# Shaping a nanobody against a bacterial toxin

The target is a bacterial toxin, or possibly one domain of it. Its binding site combines a helical surface of aromatic and acidic residues with neighbouring strands.

Target sequence: MAGYRLTIRAEADVEAIYEYSILNFGLERASTYFDSLFDRFALLARYPGLGHDYGDITPGLRRFEQARHSIYYSRLDDGDVQILRILGQWQDPLRHL

Starting nanobody (VHH) sequence: ELQLVESGGGLVQAGGSLTVSCAASGFLFLIYAMGWSRQAPGKERELVAAITRSGSIGYADTVKGRFTISRDNAKNTLYLQMNSLKPEDTAMYYCAKSPYPDRFFADYWGQGTQVTVSG

Here is the predicted structure of the unmutated complex.
């Protein structure tokens, strides 16, 4: 069964999202959103075509919007999906892209 | 500097109980599957128990019903509670990290903690 992995940059993105969410919305809401994000990663691993094709920018790049964030990912040679970045509208996108 | 530091091993009599712990640092502990493996003298390392980010748990048949894996994400700590211990449970116990949130595949191990069960 295809799975997903996070790059070091995506891990940092996830950590920042979690910390921001706790500080602004509390632990319960932050945890719920965190779980939904990881559920979406799993769904993208199962159905990589759900995201939009951004291959003109970088070959193999795909983008999926999840609530307040965009998930950037690609398919690896072993069939897994690699989560590359998770960027949000309330973050400074120029510093993160 | 990824680190997994096991502790809590020791000598225990058969039928007894022991909890081993693993302190994790250098990575975002709460998002990865984690597990315990063990290696007895002269034997291959074997998976004992694993727990995913979402809390799904698996056990080796040889420990089901006796061992309990758990995690405390606030303390970055993985636990293995071992009950009804047998001499064949004698081994070096290793904490292991998966690169996957929802699938256990060990790609990093700690140095281990020795558990010795005397009959």
């Amino acid at each position: 069964m295809a799975g997903y992995r996070l790059t070091i940059r995506a891990e940092a993105d996830v950590e920042a999202i979690y910390e921001y969410s706790i500080l602004n919305f509390g632990l319960e809401r932050a945890s719920t959103y965190f779980d939904s994000l990881f559920d979406r990663f799993a769904l993208l691993a199962r159905y990589p075509g759900l995201g939009h094709d951004y291959g003109d920018i970088t070959p193999g790049l795909r983008r999926f919007e999840q609530a307040r964030h965009s998930i950037y990912y690609s398919r690896l040679d072993d069939g897994d999906v690699q989560i590359l970045r998770i960027l949000g509208q309330w973050q400074d996108p120029l510093r993160h892209l | 500097e990824l680190q997994l530091v096991e502790s809590g091993g020791g000598l225990v009599q058969a039928g007894g109980s022991l909890t081993v712990s693993c302190a994790a640092s250098g990575f975002l502990f709460l998002i990865y599957a984690m597990g315990w493996s063990r290696q007895a003298p002269g034997k291959e390392r074997e998976l004992v128990a694993a727990i995913t980010r979402s809390g799904s748990i698996g056990y080796a048949d040889t420990v089901k019903g006796r061992f309990t894996i758990s995690r405390d994400n606030a303390k970055n700590t993985l636990y293995l509670q071992m009950n009804s211990l047998k001499p064949e449970d004698t081994a070096m116990y290793y904490c292991a990290k998966s690169p996957y949130p929802d699938r256990f595949f060990a790609d990093y191990w700690g140095q281990g903690t020795q558990v010795t069960v005397s009959g």

Every structure and binding outcome here comes from computation, and none from measurement. Numbering runs sequentially along each chain, without an antibody scheme.

Initially, the nanobody's CDR1 and CDR2 loops meet the target's helices around Glu11, Phe34, Asp35 and Phe38, while CDR3 reaches strand residues Tyr4, Arg5 and Asp80. Each round modifies the best design so far and is compared with it. Only improvements carry forward.

## Round 1: R53K

Problem: Would R53K, in CDR2, loosen the nanobody's grip on the target?

Solution: Yes, the predicted grip loosens. Arg53 forms a salt bridge with target Asp35 and rests against Phe38, whereas the lysine variant cannot be placed reliably. Lysine keeps the charge, so arginine's reach and flat guanidinium group probably matter too.

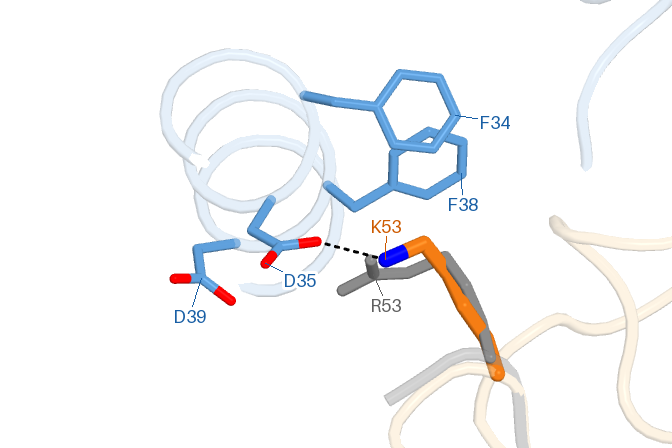
R53K is shown with the old side chain gray, the new one orange, and target Phe34, Asp35, Phe38 and Asp39 blue. Dashes in these pictures mark polar contacts in a single prediction; the text follows the consensus of the predictions, so the two can differ.

## Round 2: F27R

Problem: How does F27R, in CDR1, change affinity?

Solution: It lowers predicted affinity. Phe27 only grazes target Glu11, yet arginine leaves the binding geometry uncertain. The contacts do not explain this, though the ring may help support its loop.

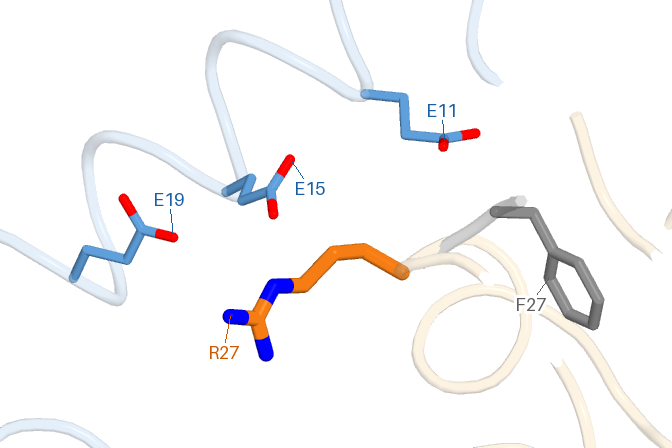
F27R is laid onto the earlier design's pose beside target Glu11, Glu15 and Glu19.

## Round 3: L28F

Problem: Does L28F, in CDR1, make a better or a worse binder?

Solution: A better binder is predicted, and L28F carries forward. Leu28 lies against target Glu11 and Glu15, with a backbone hydrogen bond to Glu11. Phe28 keeps all this and also reaches Val14, Tyr18 and Phe34. The larger ring appears to cover a hydrophobic patch that leucine falls short of.

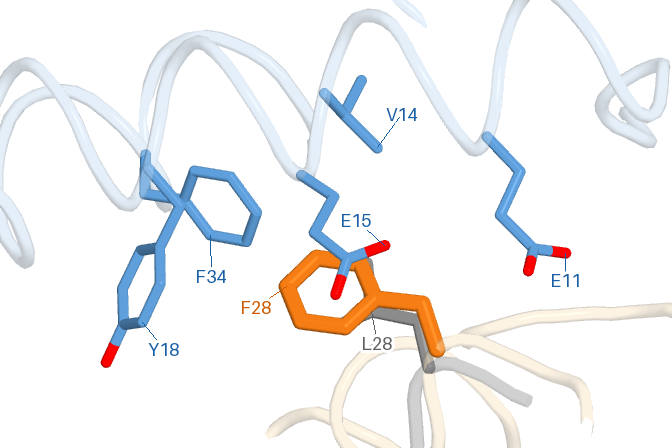
L28F is shown among target Glu11, Val14, Glu15, Tyr18 and Phe34.

## Round 4: R53V

Problem: Is complex formation favoured or disfavoured by R53V?

Solution: It is strongly disfavoured in the prediction, and no dependable arrangement emerges. Short, neutral valine cannot reproduce Arg53's salt bridge to target Asp35 and may also fail to reach Phe38.

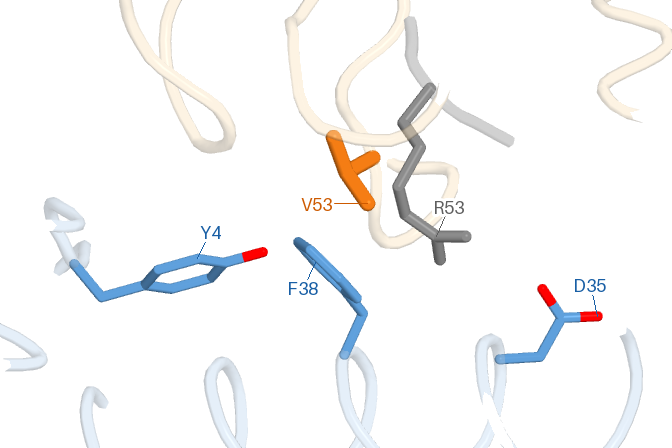
R53V appears with target Tyr4, Asp35 and Phe38.

## Round 5: I31F and R103N

Problem: Should we expect I31F in CDR1 with R103N in CDR3 to leave binding intact?

Solution: No, predicted binding becomes far worse, with the nanobody's placement unresolved. Ile31 normally touches target Phe34 and Phe38, and Arg103 pairs with target Asp80. A ring might crowd the first site, and asparagine lacks the charge for the second, but their effects cannot be separated.

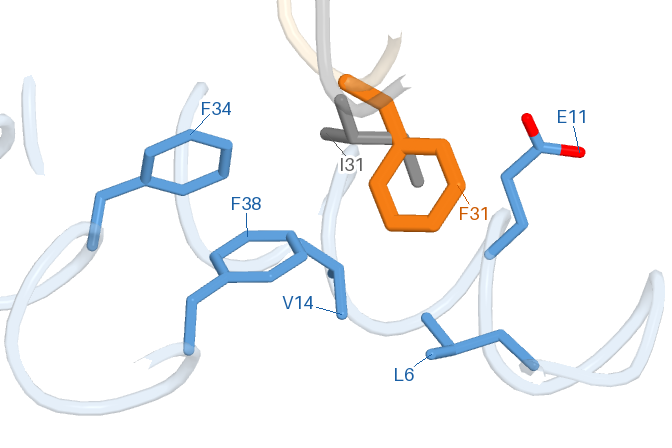
I31F is shown near target Val14, Phe34 and Phe38.

## Round 6: A106P

Problem: Is A106P, in CDR3, worth pursuing for binding?

Solution: No, computed binding is about the same, so Ala106 stays. Neither residue makes a lasting contact with the target, and the loop seems to tolerate proline's restricted backbone here.

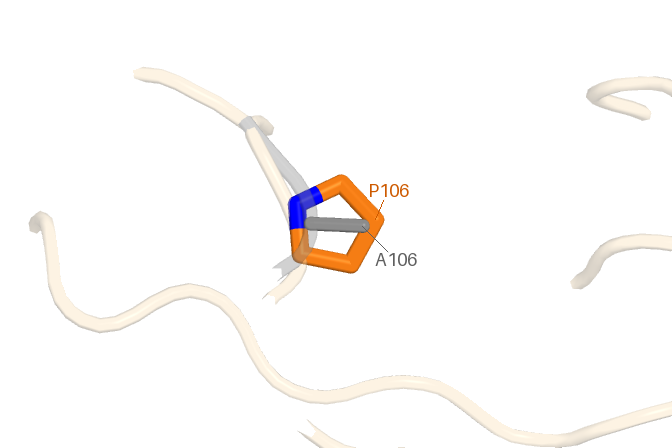
A106P is shown with no target residue close enough to draw.

## Round 7: Y100E

Problem: Would a variant carrying Y100E, in CDR3, lose grip?

Solution: Yes, its modelled grip weakens. Tyr100 nestles against target Tyr4, Arg5 and Asp80, hydrogen bonding to the last two. Glutamate still touches Tyr4 and Arg5 but loses those bonds and brings negative charge close to Asp80, which probably repels it.

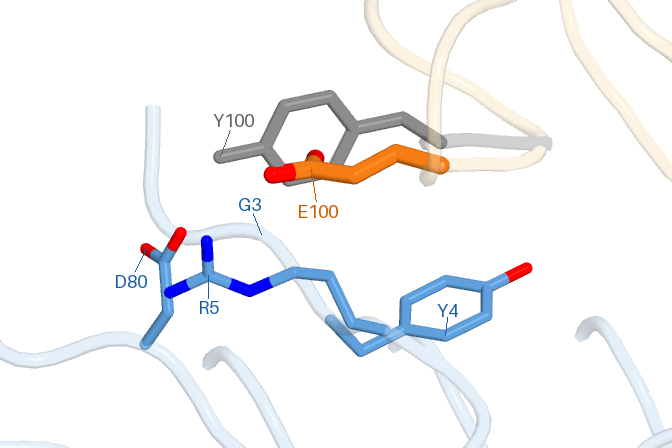
Y100E appears beside target Gly3, Tyr4, Arg5 and Asp80.

## Round 8: P99E

Problem: What does P99E, in CDR3, do to affinity?

Solution: Predicted affinity rises, and P99E joins the best design so far. Pro99 simply touches target Arg5, while glutamate keeps that contact and adds a salt bridge. Nanobody Asp102 also gains packing against target Tyr4. Compared with position 100, this seems a better place from which to offer Arg5 a negative charge.

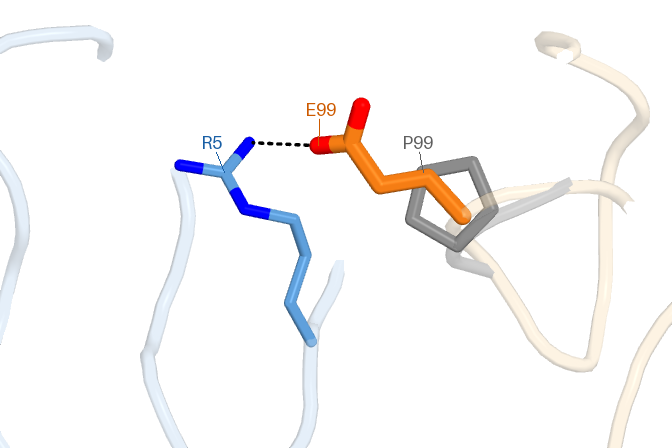
P99E is shown with target Arg5.

## Round 9: R103Y

Problem: Is the nanobody a better or a worse binder with R103Y?

Solution: It is predicted to be far worse. Arg103 makes a salt bridge with target Asp80 and a hydrogen bond to the backbone of Met1. Tyrosine merely leans on Met1, apparently a poor exchange for those polar interactions.

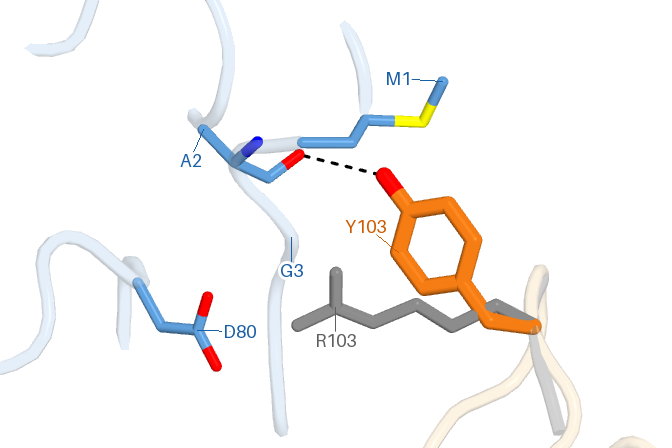
R103Y appears near target Met1, Ala2, Gly3 and Asp80.

## Round 10: D102W

Problem: Does D102W, in CDR3, favour or disfavour complex formation?

Solution: It heavily disfavours the computed complex. Asp102 sits against target Tyr4, but the tryptophan variant has no trustworthy bound position. The bulky indole may not fit, or the loop may need aspartate to hold its shape.

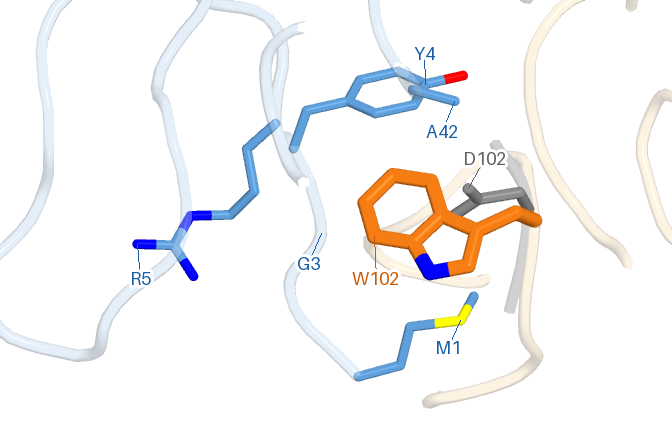
D102W is shown with target Met1, Gly3, Tyr4, Arg5 and Ala42.

## Round 11: F28I and L30V

Problem: Do F28I and L30V together, both in CDR1, preserve binding or change it?

Solution: They change predicted binding greatly for the worse. Ile28 still touches target Glu11 and Glu15 but loses Val14, Tyr18, Phe34 and the backbone hydrogen bond. Val30 keeps target Phe34 and lets go of Tyr18. Elsewhere, nanobody Ile31 and Tyr100 lose packing against target Val14 and Asp80, respectively. The smaller side chains probably leave the helical patch underfilled, though neither replacement can be blamed alone.

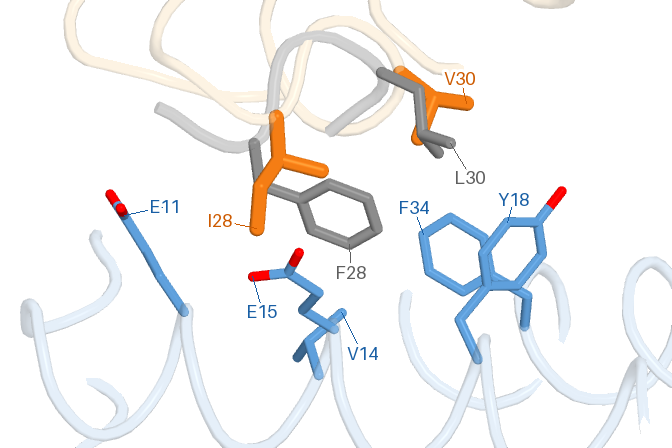
F28I and L30V appear with target Glu11, Val14, Glu15, Tyr18 and Phe34.

## Round 12: P101L

Problem: Does P101L, in CDR3, deserve pursuing for binding?

Solution: No, it is expected to bind far more weakly. Leucine touches target Tyr4 and Phe38 just as proline does, but neighbouring Asp102 loses its packing against Tyr4. So modest a contact change hardly explains the drop, which suggests that proline's ring helps set the loop's shape.

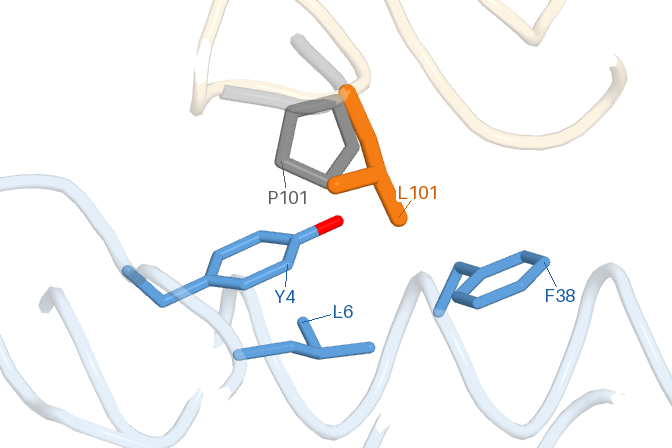
P101L is shown beside target Tyr4, Leu6 and Phe38.

## Round 13: P101I

Problem: If the P101I variant were made, would it lose grip?

Solution: Yes, its predicted grip loosens sharply. Proline's fit against target Tyr4 and Phe38 gives way to an uncertain complex. With both leucine and isoleucine faring badly, hydrophobicity alone seems insufficient here.

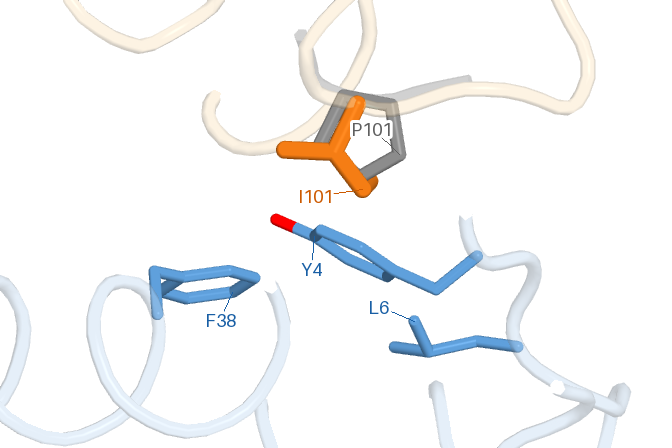
P101I appears with target Tyr4, Leu6 and Phe38.

## Round 14: R53G and Y100R

Problem: How does combining R53G with Y100R affect affinity?

Solution: Computed affinity falls steeply, and no convincing binding mode remains. Glycine removes the side chain that meets target Asp35 and Phe38. Arginine replaces the ring lying against target Tyr4, Arg5 and Asp80, and might be repelled by Arg5. Either replacement, or both, could be responsible.

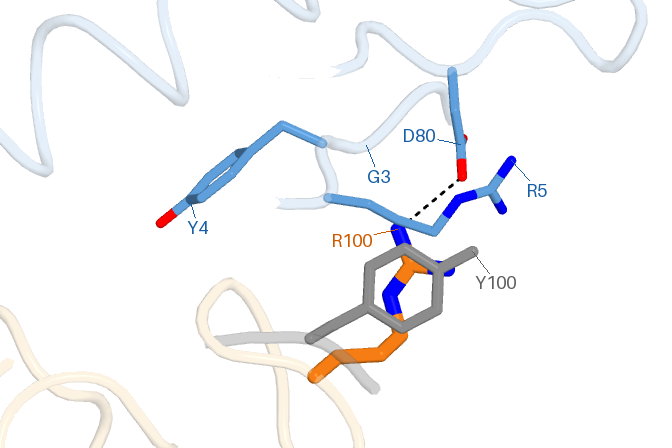
Y100R is shown near target Gly3, Tyr4, Arg5 and Asp80.

## Round 15: F28I and Y100R

Problem: Does pairing F28I with Y100R give a better or a worse binder?

Solution: A much worse binder is predicted, with no settled orientation. The pair removes one aromatic ring from the contact with the target's helices and another from the contact with its strands. Both areas plausibly suffer, but neither replacement is tested alone.

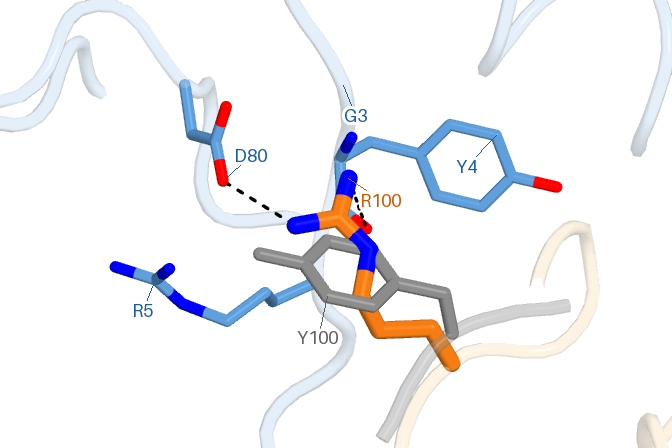
Y100R appears alongside target Gly3, Tyr4, Arg5 and Asp80.

## Round 16: F28N

Problem: Is complex formation helped or hindered by F28N?

Solution: It is severely hindered in the model, and the new contacts cannot be assigned. Small, polar asparagine is probably unable to cover target Val14, Tyr18 and Phe34 as Phe28 does. This fits phenylalanine's earlier advantage over leucine.

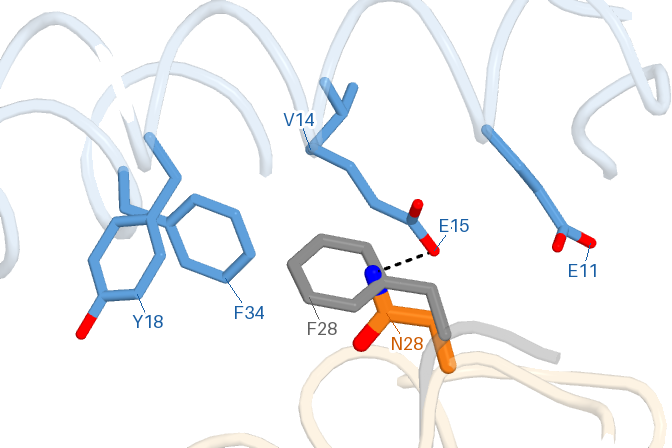
F28N is shown among target Glu11, Val14, Glu15, Tyr18 and Phe34.

## Round 17: L30R and G58D

Problem: Should L30R in CDR1 with G58D in CDR2 leave binding intact, or change it?

Solution: Predicted binding changes for the better, and both replacements carry forward. Leu30 touches target Tyr18 and Phe34. Arginine gives up Phe34 but lies against Tyr18 and hydrogen bonds to it, as its long chain and polar tip allow. Position 58 has no persistent target contact before or after. The contacts point toward Arg30, but a contribution from Asp58 cannot be excluded.

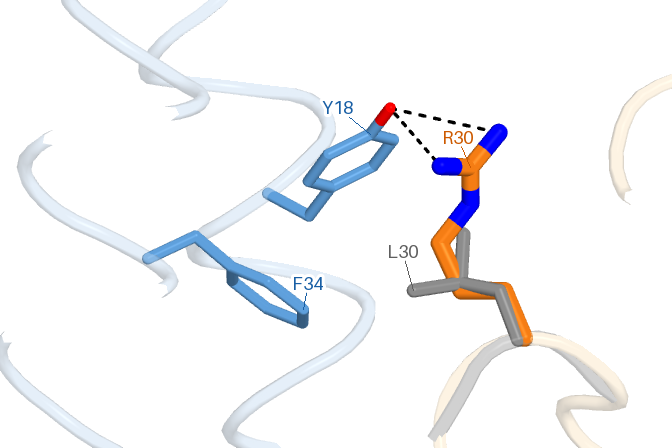
L30R appears beside target Tyr18 and Phe34.

## Round 18: E99D

Problem: Is the E99D variant worth pursuing for binding?

Solution: No, predicted binding is comparable, so Glu99 stays. The shorter aspartate only brushes target Arg5, without the salt bridge, and nanobody Ile31 loses contact with target Val14. The contacts do not explain why this costs so little. Perhaps a nearby negative charge, or simply the absence of proline, supplies much of the benefit.

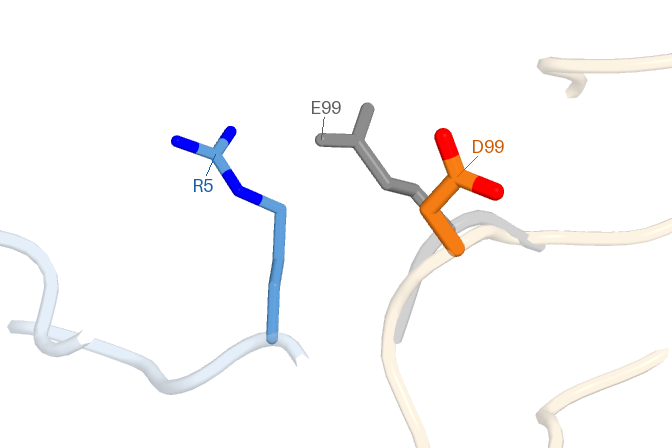
E99D is shown with target Arg5.

## The resulting design

The best design overall comes from round 17 and carries L28F, L30R, G58D and P99E. It is predicted to bind far better than the starting nanobody, and its interface is modelled with confidence.

Final sequence: ELQLVESGGGLVQAGGSLTVSCAASGFFFRIYAMGWSRQAPGKERELVAAITRSGSIDYADTVKGRFTISRDNAKNTLYLQMNSLKPEDTAMYYCAKSEYPDRFFADYWGQGTQVTVSG

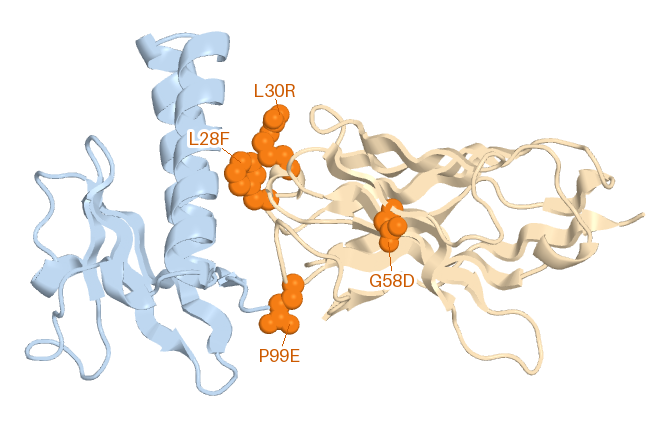
The whole final complex shows the target in pale blue and the nanobody in pale orange, with side chains that differ from the start as orange spheres.

## What this target wants from a binder

Against the helices, the predictions favour a large aromatic side chain at nanobody position 28, covering target Val14, Tyr18 and Phe34. Beside it, Ile31 adds hydrophobic contact and Tyr32 hydrogen bonds to target Glu11. Arg30, favoured together with Asp58, offers target Tyr18 a hydrogen bond. Position 53 prefers arginine, which spans target Asp35 and Phe38.

Along the strands, they favour an acidic residue at nanobody position 99 near target Arg5, followed by tyrosine at 100 for packing and hydrogen bonds, proline at 101 and compact aspartate at 102. Arginine is preferred at 103, where the final model shows a hydrogen bond to the backbone of target Met1, though no longer the salt bridge to Asp80.

The predictions argue against smaller side chains at 28, lysine or valine at 53, a negative charge at 100, and aromatic replacements at 102 or 103. They also discourage exchanging Pro101 for a branched hydrophobic residue or Phe27 for arginine, since both may matter for loop shape more than their contacts suggest.